# A nanobody against a Hyphomicrobiales plasmid stabilization protein

The target is a plasmid stabilization protein from Hyphomicrobiales.

Target sequence: MAAVVYSKRARADMLDLWLWIAEKNGPPIADTVIDRIEQRISSLERHPQMGPKRPDIARGARILVIERWLVLYTCDSDDVRIVRVIDGASDLRDIGWEE

Starting nanobody, numbered sequentially along the chain: QVQLVESGGGLVQPGGSLRLSCAASGIILRFADAGWYRQAPGKQRELVARSTSSGSTEYADSVKGRFTISRDNDKSTVYLQMNSLKPEDTAVYYCNIERVLPGSGEYEESWGQGTQVTVSS

This is the structural model for those sequences.
């Protein structure tokens, strides 16, 4: 099984998302949404290559789609590194990848 | 602004128990790593227990089996349950928080002012 590690920027993305949802819907709903995202990301422990490759974004990049969000990650050896968690409507050209 | 306030320290006999609390304001504890450190007079500050945002815990060998770190994210509070206290546990205990800042991804570390624990007969 692969280890899944969040980059600092991905942790910030998750915090930003939690804050945005909590402001609109309250902390319990924000917790629920973040729990769902984390659970889907944890599936990469067993299936690190399930997200399609996206070499157009960066070398080794893959994307997992979760509801309306995109999880950008790399899979190298037995390690999955979560690079970004972003809104699906985001402009990928404006996203910092190398965090 | 982040503020960490420790409480629950005091004087206790050997074999006794104390529960320390660290109330953390200005952060979302769910996304933070939290820990307890201690410093006895004339010694360097040392890690006692640490709880990561991912749910991992770590303990100093000297406290394993006796101390338990826990957190209540809804109350933004970190706890240290200390059982079977020994005179060598006498120290000032400090709360430590490491968190990623919103938007930037940079890390920030914060410390409390400490709470005294004294174990003596």
């Amino acid at each position: 099984m692969a280890a899944v590690v969040y980059s600092k920027r991905a942790r910030a993305d998750m915090l930003d998302l939690w804050l945005w949802i909590a402001e609109k819907n309250g902390p319990p709903i924000a917790d629920t949404v973040i729990d769902r995202i984390e659970q889907r990301i944890s599936s990469l422990e067993r299936h690190p290559q399930m997200g399609p490759k996206r070499p157009d974004i960066a070398r080794g990049a893959r994307i997992l789609v979760i509801e309306r969000w995109l999880v950008l990650y790399t899979c190298d050896s037995d390690d999955v590194r979560i690079v970004r968690v972003i809104d699906g409507a985001s402009d990928l050209r404006d996203i910092g990848w190398e965090e | 602004q982040v503020q960490l306030v420790e409480s629950g320290g005091g004087l206790v006999q050997p074999g006794g128990s104390l529960r320390l609390s660290c109330a953390a304001s200005g952060i979302i504890l769910r996304f933070a790593d939290a820990g307890w450190y201690r410093q006895a007079p004339g010694k360097q500050r040392e890690l006692v227990a640490r709880s990561t945002s991912s749910g991992s815990t770590e303990y100093a060998d000297s406290v394993k089996g006796r101390f338990t770190i826990s957190r209540d994210n809804d109350k933004s509070t970190v706890y240290l349950q200390m059982n079977s206290l020994k005179p060598e546990d006498t120290a000032v205990y400090y709360c430590n928080i490491e968190r990623v800042l919103p938007g930037s991804g940079e890390y920030e570390e914060s410390w409390g002012q400490g709470t005294q624990v004294t174990v003596s007969s």

Every structure and binding change described here is a computational prediction, not an experimental observation.

## Trial 1: Arginine in place of Asp33, glycine in place of Ser104

Compared with the starting design, our first reference, the predicted outcome for these mutations is a large loss of binding. Asp33, in the binder's CDR1 loop, lies at the edge of target Arg11, so arginine brings two positive charges together. In CDR3, Ser104 only grazes the target, as does its replacement. Repulsion is a plausible cause, though the pair cannot be separated, and neither mutation is kept.

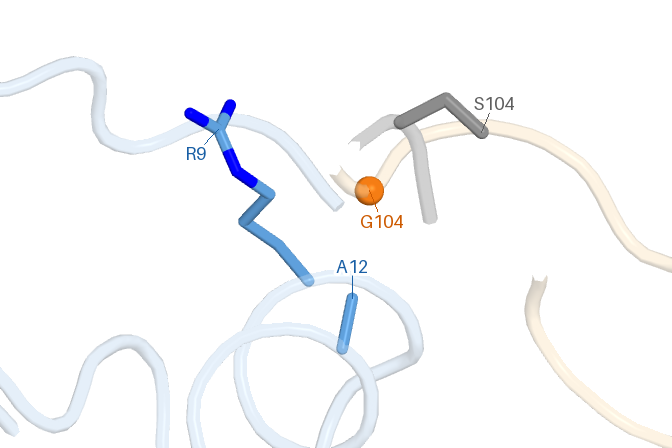
Glycine in place of Ser104 near target Arg9 and Ala12, with the old side chain gray, the new residue orange and target residues blue. Each close-up shows one of several predicted models, with close polar atoms joined by dashes; the discussion ignores those that don't recur across predictions.

## Trial 2: Tyrosine in place of Phe31

Carrying tyrosine at position 31, the binder is expected to attach far less firmly. Phe31 rests against target Met14, Leu15 and Trp18, a hydrophobic patch on a helix. Tyrosine adds only a hydroxyl, which may be costly to bury there, but the variant has no reliable modelled placement to check this against. Phe31 stays.

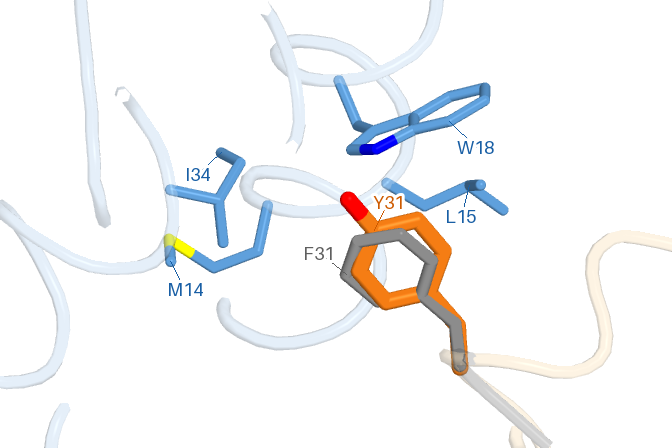
Tyrosine in place of Phe31, laid onto the reference pose beside target Met14, Leu15, Trp18 and Ile34.

## Trial 3: Threonine in place of Ile28, leucine in place of Gly105

With these two mutations, predicted binding drops sharply. The binder's Ile28 covers target Leu15 and Trp18, while Gly105 only brushes target Lys8 and Ala12. Threonine offers less hydrophobic surface, and leucine may restrict a loop that relies on glycine's flexibility. The variant's pose is uncertain and either could be responsible; the reference stands.

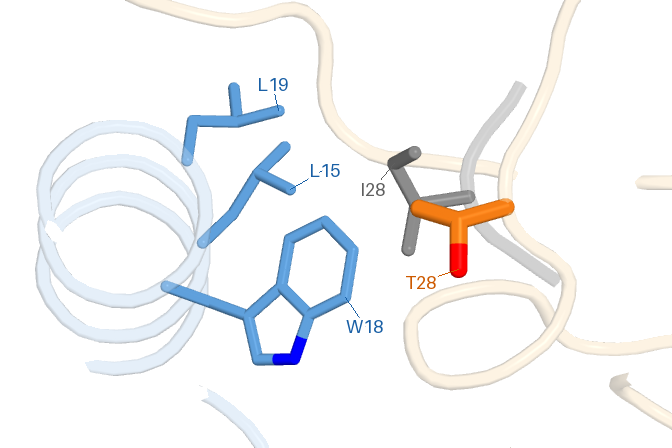
Threonine in place of Ile28, with target Leu15, Trp18 and Leu19.

## Trial 4: Phenylalanine in place of Leu101, proline in place of Gly103

Against the reference, the computed result for this pair is a large loss. Leu101 hardly meets the target, but the backbone of Gly103 hydrogen-bonds to target Asp16. Proline lacks a backbone amide hydrogen and adopts few conformations, so it could disrupt that bond. Without a dependable pose, the bulkier Phe101 remains a suspect too. Both are dropped.

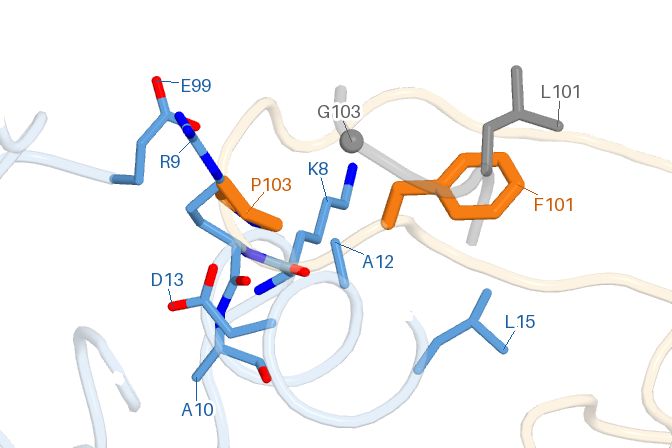
Phenylalanine in place of Leu101 and proline in place of Gly103, laid onto the reference pose near target Lys8, Arg9, Ala12, Asp13 and Leu15.

## Trial 5: Threonine in place of Ile28, glycine in place of Pro102

With Thr28 and Gly102, the binder is predicted to hold much less firmly. Its Pro102 normally lies against target Leu15 and Leu19, continuing the hydrophobic cover that Ile28 provides. Both mutations trim that cover, and glycine may also loosen CDR3. No clear pose emerges to confirm this, and the reference is unchanged.

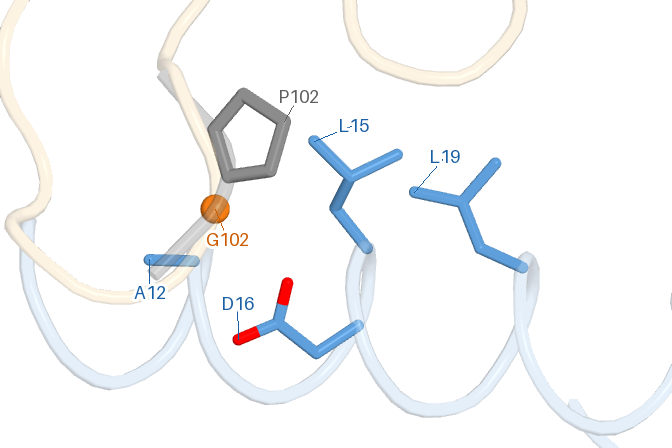
Glycine in place of Pro102, with target Ala12, Leu15, Asp16 and Leu19.

## Trial 6: Glycine in place of Arg30

With glycine at position 30, modelled binding falls steeply. Arg30 forms salt bridges with target Asp31, Asp35 and Glu38, which line one face of a helix, and leans on target Ile34. The variant cannot be placed with confidence, but glycine has no side chain to do either job, which probably explains the loss. Arg30 is retained.

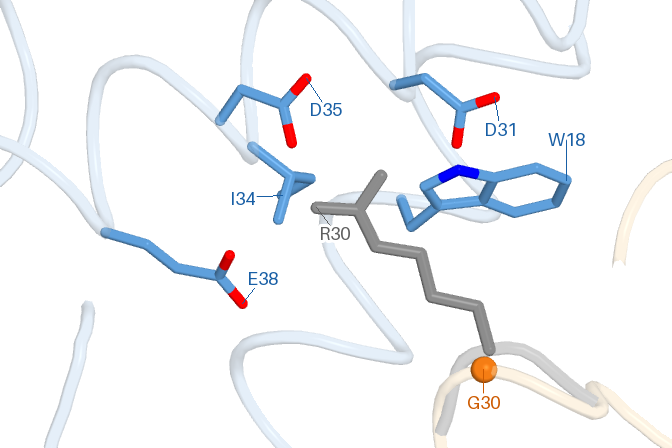
Glycine in place of Arg30, laid onto the reference pose beside target Trp18, Asp31, Ile34, Asp35 and Glu38.

## Trial 7: Threonine in place of Ile28

The predicted outcome for Thr28 alone is a large loss relative to the reference. Isoleucine reaches both Leu15 and Trp18 on the target, whereas the smaller, more polar threonine keeps only Trp18. This mutation could therefore account for trials 3 and 5, although that does not show its partners there were harmless. Ile28 stays.

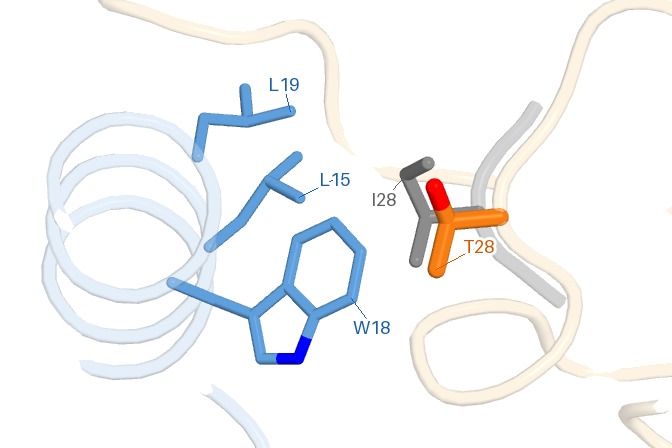
Threonine in place of Ile28, beside target Leu15, Trp18 and Leu19.

## Trial 8: Leucine in place of Phe31, tryptophan in place of Tyr107

Carrying this pair, the binder is expected to attach far more weakly. Leucine removes the aromatic ring facing the target's hydrophobic patch. Tryptophan replaces a tyrosine that lies along target Lys8 and hydrogen-bonds to target Arg11. The new pose is unresolved, so this trial alone cannot apportion the loss. Neither mutation is kept.

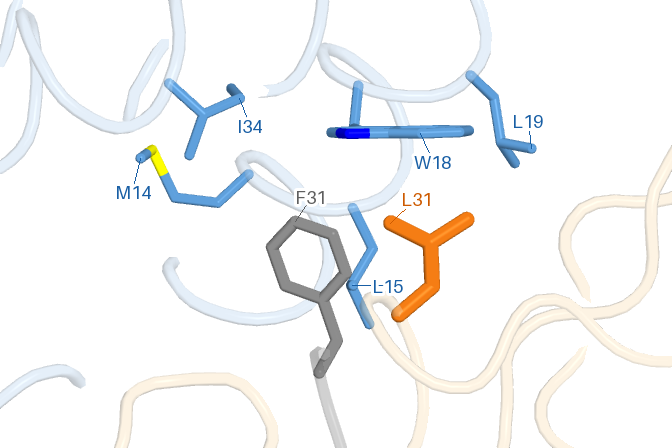
Leucine in place of Phe31, with target Met14, Leu15, Trp18, Leu19 and Ile34.

## Trial 9: Proline in place of Val100, phenylalanine in place of Tyr107

With these CDR3 mutations, predicted binding goes up. Val100 contacts target Arg11 and Ala12; proline shifts to Ala12 and Leu15 and may steady the loop. Phe107 keeps target Lys8 and trades the hydrogen bond to Arg11 for packing, a reminder that long charged side chains also offer nonpolar surface.

Elsewhere, binder Phe31 gains target Ile34, and binder Glu98 forms a salt bridge with target Lys8. Neither mutation can be credited alone, and both pass into the new reference.

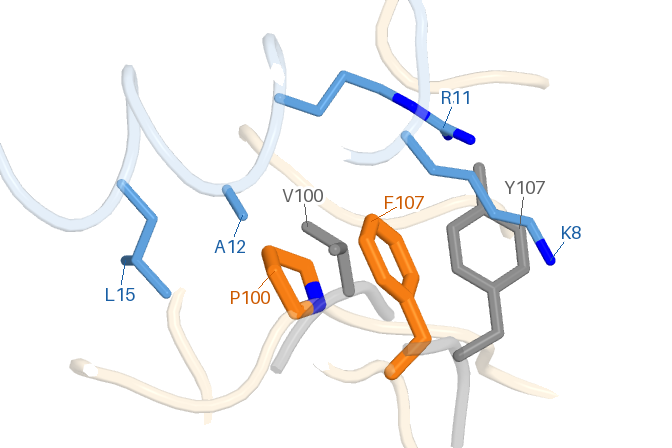
Proline in place of Val100 and phenylalanine in place of Tyr107, with target Lys8, Arg11, Ala12 and Leu15.

## Trial 10: Leucine in place of Phe31

Against the new reference, the computed outcome for Leu31 is a large loss. Phe31 now touches target Met14, Leu15, Trp18 and Ile34, while the leucine variant finds no convincing pose. Hydrophobicity alone seems insufficient here, and the ring's size and flat shape probably matter. This also makes Leu31 a likely contributor in trial 8. Phe31 remains.

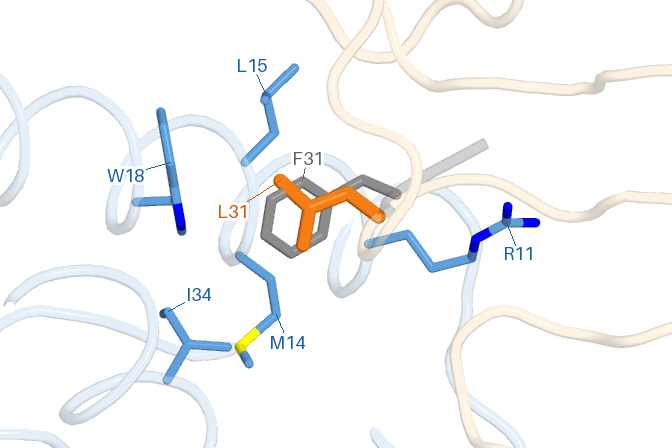
Leucine in place of Phe31, with target Arg11, Met14, Leu15, Trp18 and Ile34.

## Trial 11: Valine in place of Phe31, tryptophan in place of Ser53

With Val31 and Trp53, the binder is predicted to attach about as firmly as the reference. Valine keeps target Met14 and Leu15 and adds a backbone hydrogen bond to Arg11, but gives up Trp18 and Ile34. In CDR2, Ser53 scarcely reaches target Arg11, whereas tryptophan spreads across target Tyr6, Arg11, Met14 and Glu38.

Salt bridges to target Asp31 and Lys8 disappear as other packing grows. Trp53 may compensate for the smaller residue at 31, but it is not tested alone. The reference stands.

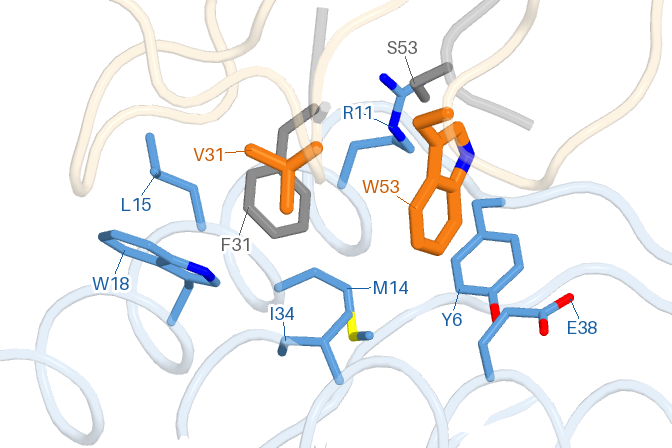
Valine in place of Phe31 and tryptophan in place of Ser53, with target Tyr6, Arg11, Met14, Leu15, Trp18, Ile34 and Glu38.

## Trial 12: Tyrosine in place of Arg30

With tyrosine at position 30, modelled binding goes down sharply. Tyrosine touches and hydrogen-bonds to target Glu38, but arginine's salt bridges are gone. Nearby, binder Ile28 loses target Leu15 and binder Phe31 loses target Ile34. Arg30, which is kept, appears both to match the acidic patch and to help seat CDR1.

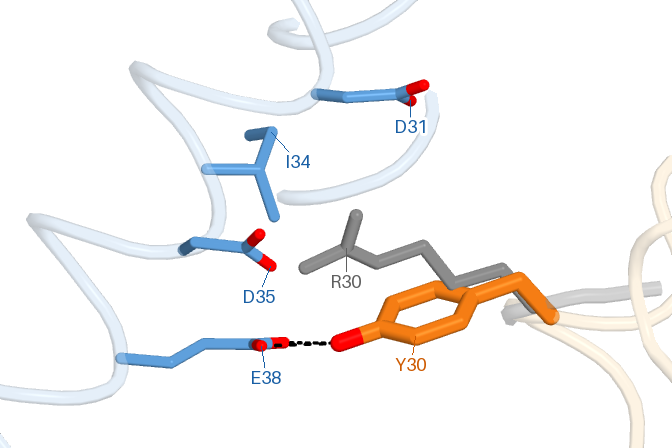
Tyrosine in place of Arg30, with target Asp31, Ile34, Asp35 and Glu38.

## Trial 13: Tryptophan in place of Phe107

The predicted outcome for Trp107, compared with the reference, is a gain. Like phenylalanine, tryptophan lies against target Lys8 and Arg11, but its ring NH also allows a hydrogen bond to the backbone of Lys8. That bond and the broader ring apparently outweigh the loss of binder Glu98's salt bridge.

This design becomes the reference. Trp107 was also part of trial 8, so a losing pair can contain a residue that helps in another setting.

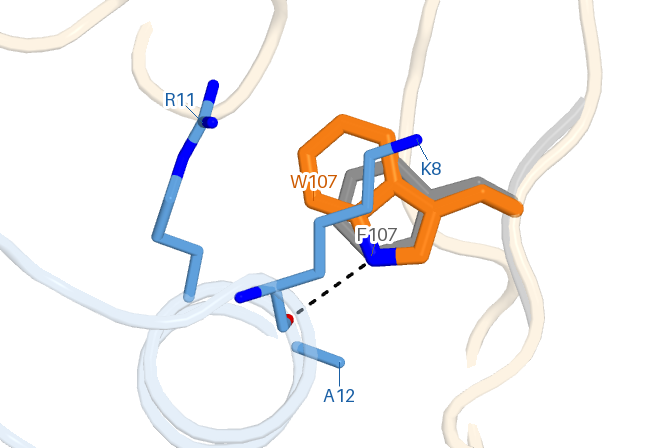
Tryptophan in place of Phe107, with target Lys8, Arg11 and Ala12.

## Trial 14: Tyrosine in place of Pro102

Carrying Tyr102, the binder is expected to hold with roughly equal firmness. Proline contacts target Leu15 and Leu19; tyrosine keeps Leu19 and exchanges Leu15 for Asp16. The position seems to accept a quite different side chain when some packing survives. The reference keeps Pro102.

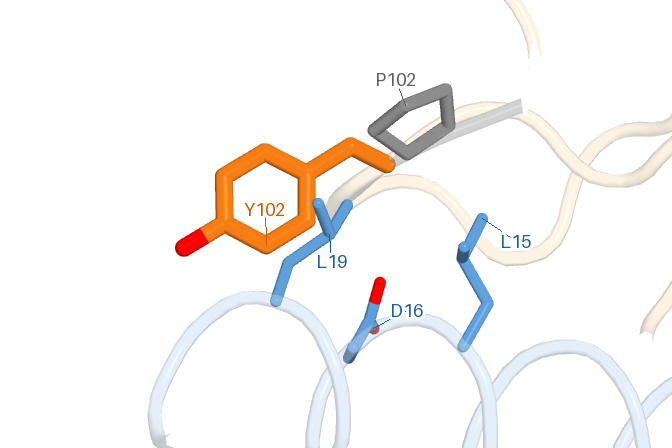
Tyrosine in place of Pro102, with target Leu15, Asp16 and Leu19.

## Trial 15: Phenylalanine in place of Arg30, tyrosine in place of Phe31

With these neighboring mutations, computed binding drops steeply. Phe30 touches target Glu38 but cannot form salt bridges, and Tyr31 stays on the hydrophobic patch while losing target Ile34. The missing charge fits trials 6 and 12, though tyrosine may contribute as in trial 2. Both are discarded.

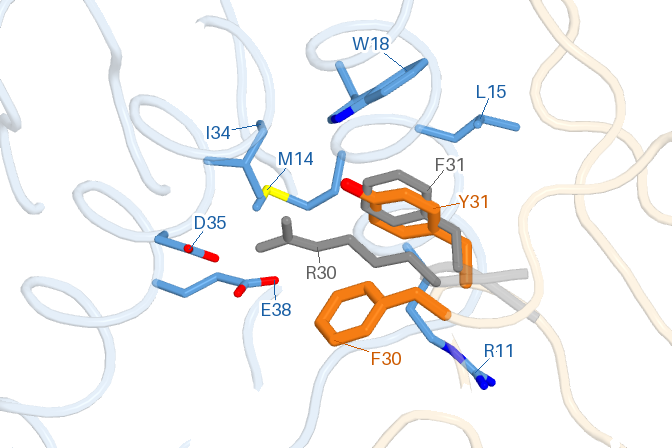
Phenylalanine in place of Arg30 and tyrosine in place of Phe31, with target Met14, Leu15, Trp18, Ile34, Asp35 and Glu38.

## Trial 16: Asparagine in place of Asp33

Against the reference, the predicted result for Asn33 is a wash. Asp33 now forms a salt bridge with target Arg11, while asparagine makes no lasting contact. The bridge seems to add little, perhaps because pairing charges costs them favorable contact with water. Neutralizing a charge is also milder than reversing it, as trial 1 did. Asp33 stays.

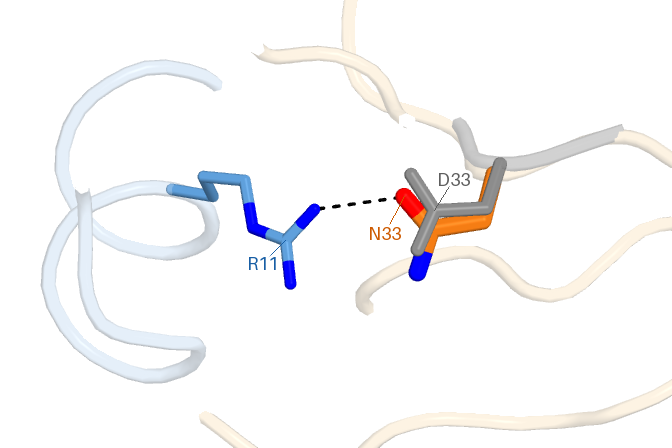
Asparagine in place of Asp33, with target Arg11.

## Trial 17: Valine in place of Ile28, tyrosine in place of Phe31

With Val28 and Tyr31, the binder is predicted to attach far less firmly. Valine retains only target Leu15. Tyrosine gains target Arg11 and a hydrogen bond to Glu38, but leaves Trp18 and Ile34. Neither position now covers target Trp18, a plausible reason for the loss despite the new bond. The reference is unchanged.

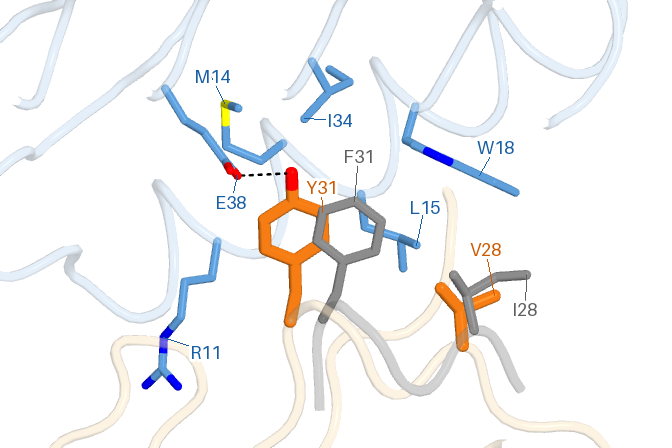
Valine in place of Ile28 and tyrosine in place of Phe31, with target Arg11, Met14, Leu15, Trp18, Ile34 and Glu38.

## Trial 18: Isoleucine in place of Pro100, valine in place of Leu101

With this pair, modelled binding falls a long way. Ile100 keeps proline's contacts and adds target Arg11, while Val101 loses leucine's marginal ones. These local changes hardly explain the result. Farther off, binder Trp107 loses its hydrogen bond and binder Phe31 loses target Ile34, suggesting a shift in how the loops sit. Neither mutation is kept.

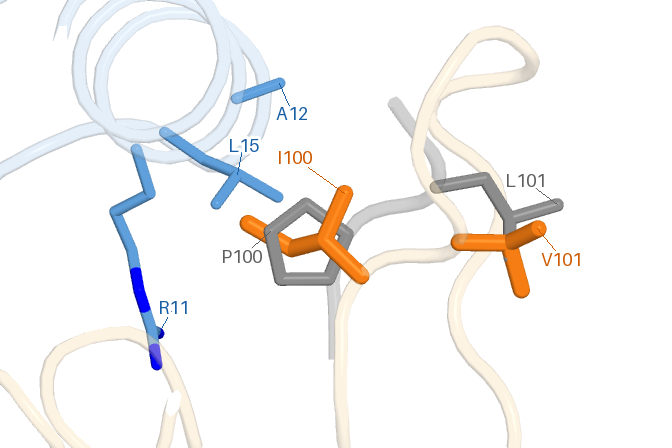
Isoleucine in place of Pro100 and valine in place of Leu101, with target Arg11, Ala12 and Leu15.

## The final design

The best design is the reference from trial 13, with proline in place of Val100 and tryptophan in place of the original Tyr107. It is predicted to bind better than the start, and its interface is modelled with confidence.

Final sequence: QVQLVESGGGLVQPGGSLRLSCAASGIILRFADAGWYRQAPGKQRELVARSTSSGSTEYADSVKGRFTISRDNDKSTVYLQMNSLKPEDTAVYYCNIERPLPGSGEWEESWGQGTQVTVSS

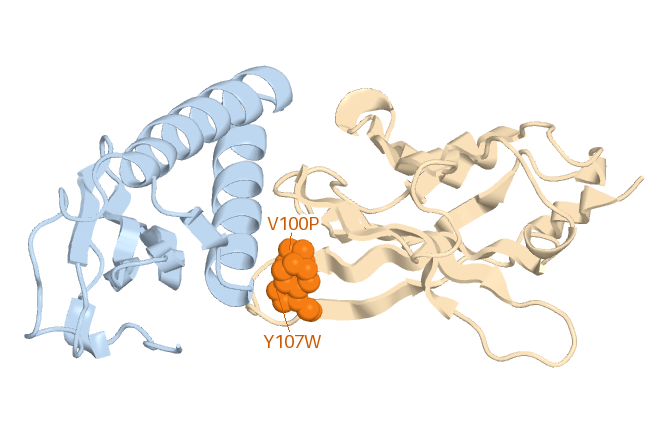
The whole final complex, with the target pale blue, the binder pale orange and the changed side chains, Pro100 and Trp107, as orange spheres.

## What this target wants from a binder

In CDR1, the predictions favor arginine at position 30, facing target Asp31, Asp35 and Glu38, with isoleucine at 28 and phenylalanine at 31 covering the hydrophobic patch around target Leu15 and Trp18.

In CDR3, they favor tryptophan at 107, a broad ring that lies against target Lys8 and Arg11 and donates a hydrogen bond. Proline at 100 and glycine at 103, whose backbone bonds to target Asp16, also belong to the favored design, though the evidence for each comes from paired mutations. There is latitude for tyrosine at 102, asparagine at 33, and valine at 31 when tryptophan accompanies it at 53.

The predictions argue against removing the charge at binder position 30, shrinking Ile28, or putting leucine or tyrosine at 31. Less certainly, they also disfavor a positive charge at 33, beside target Arg11.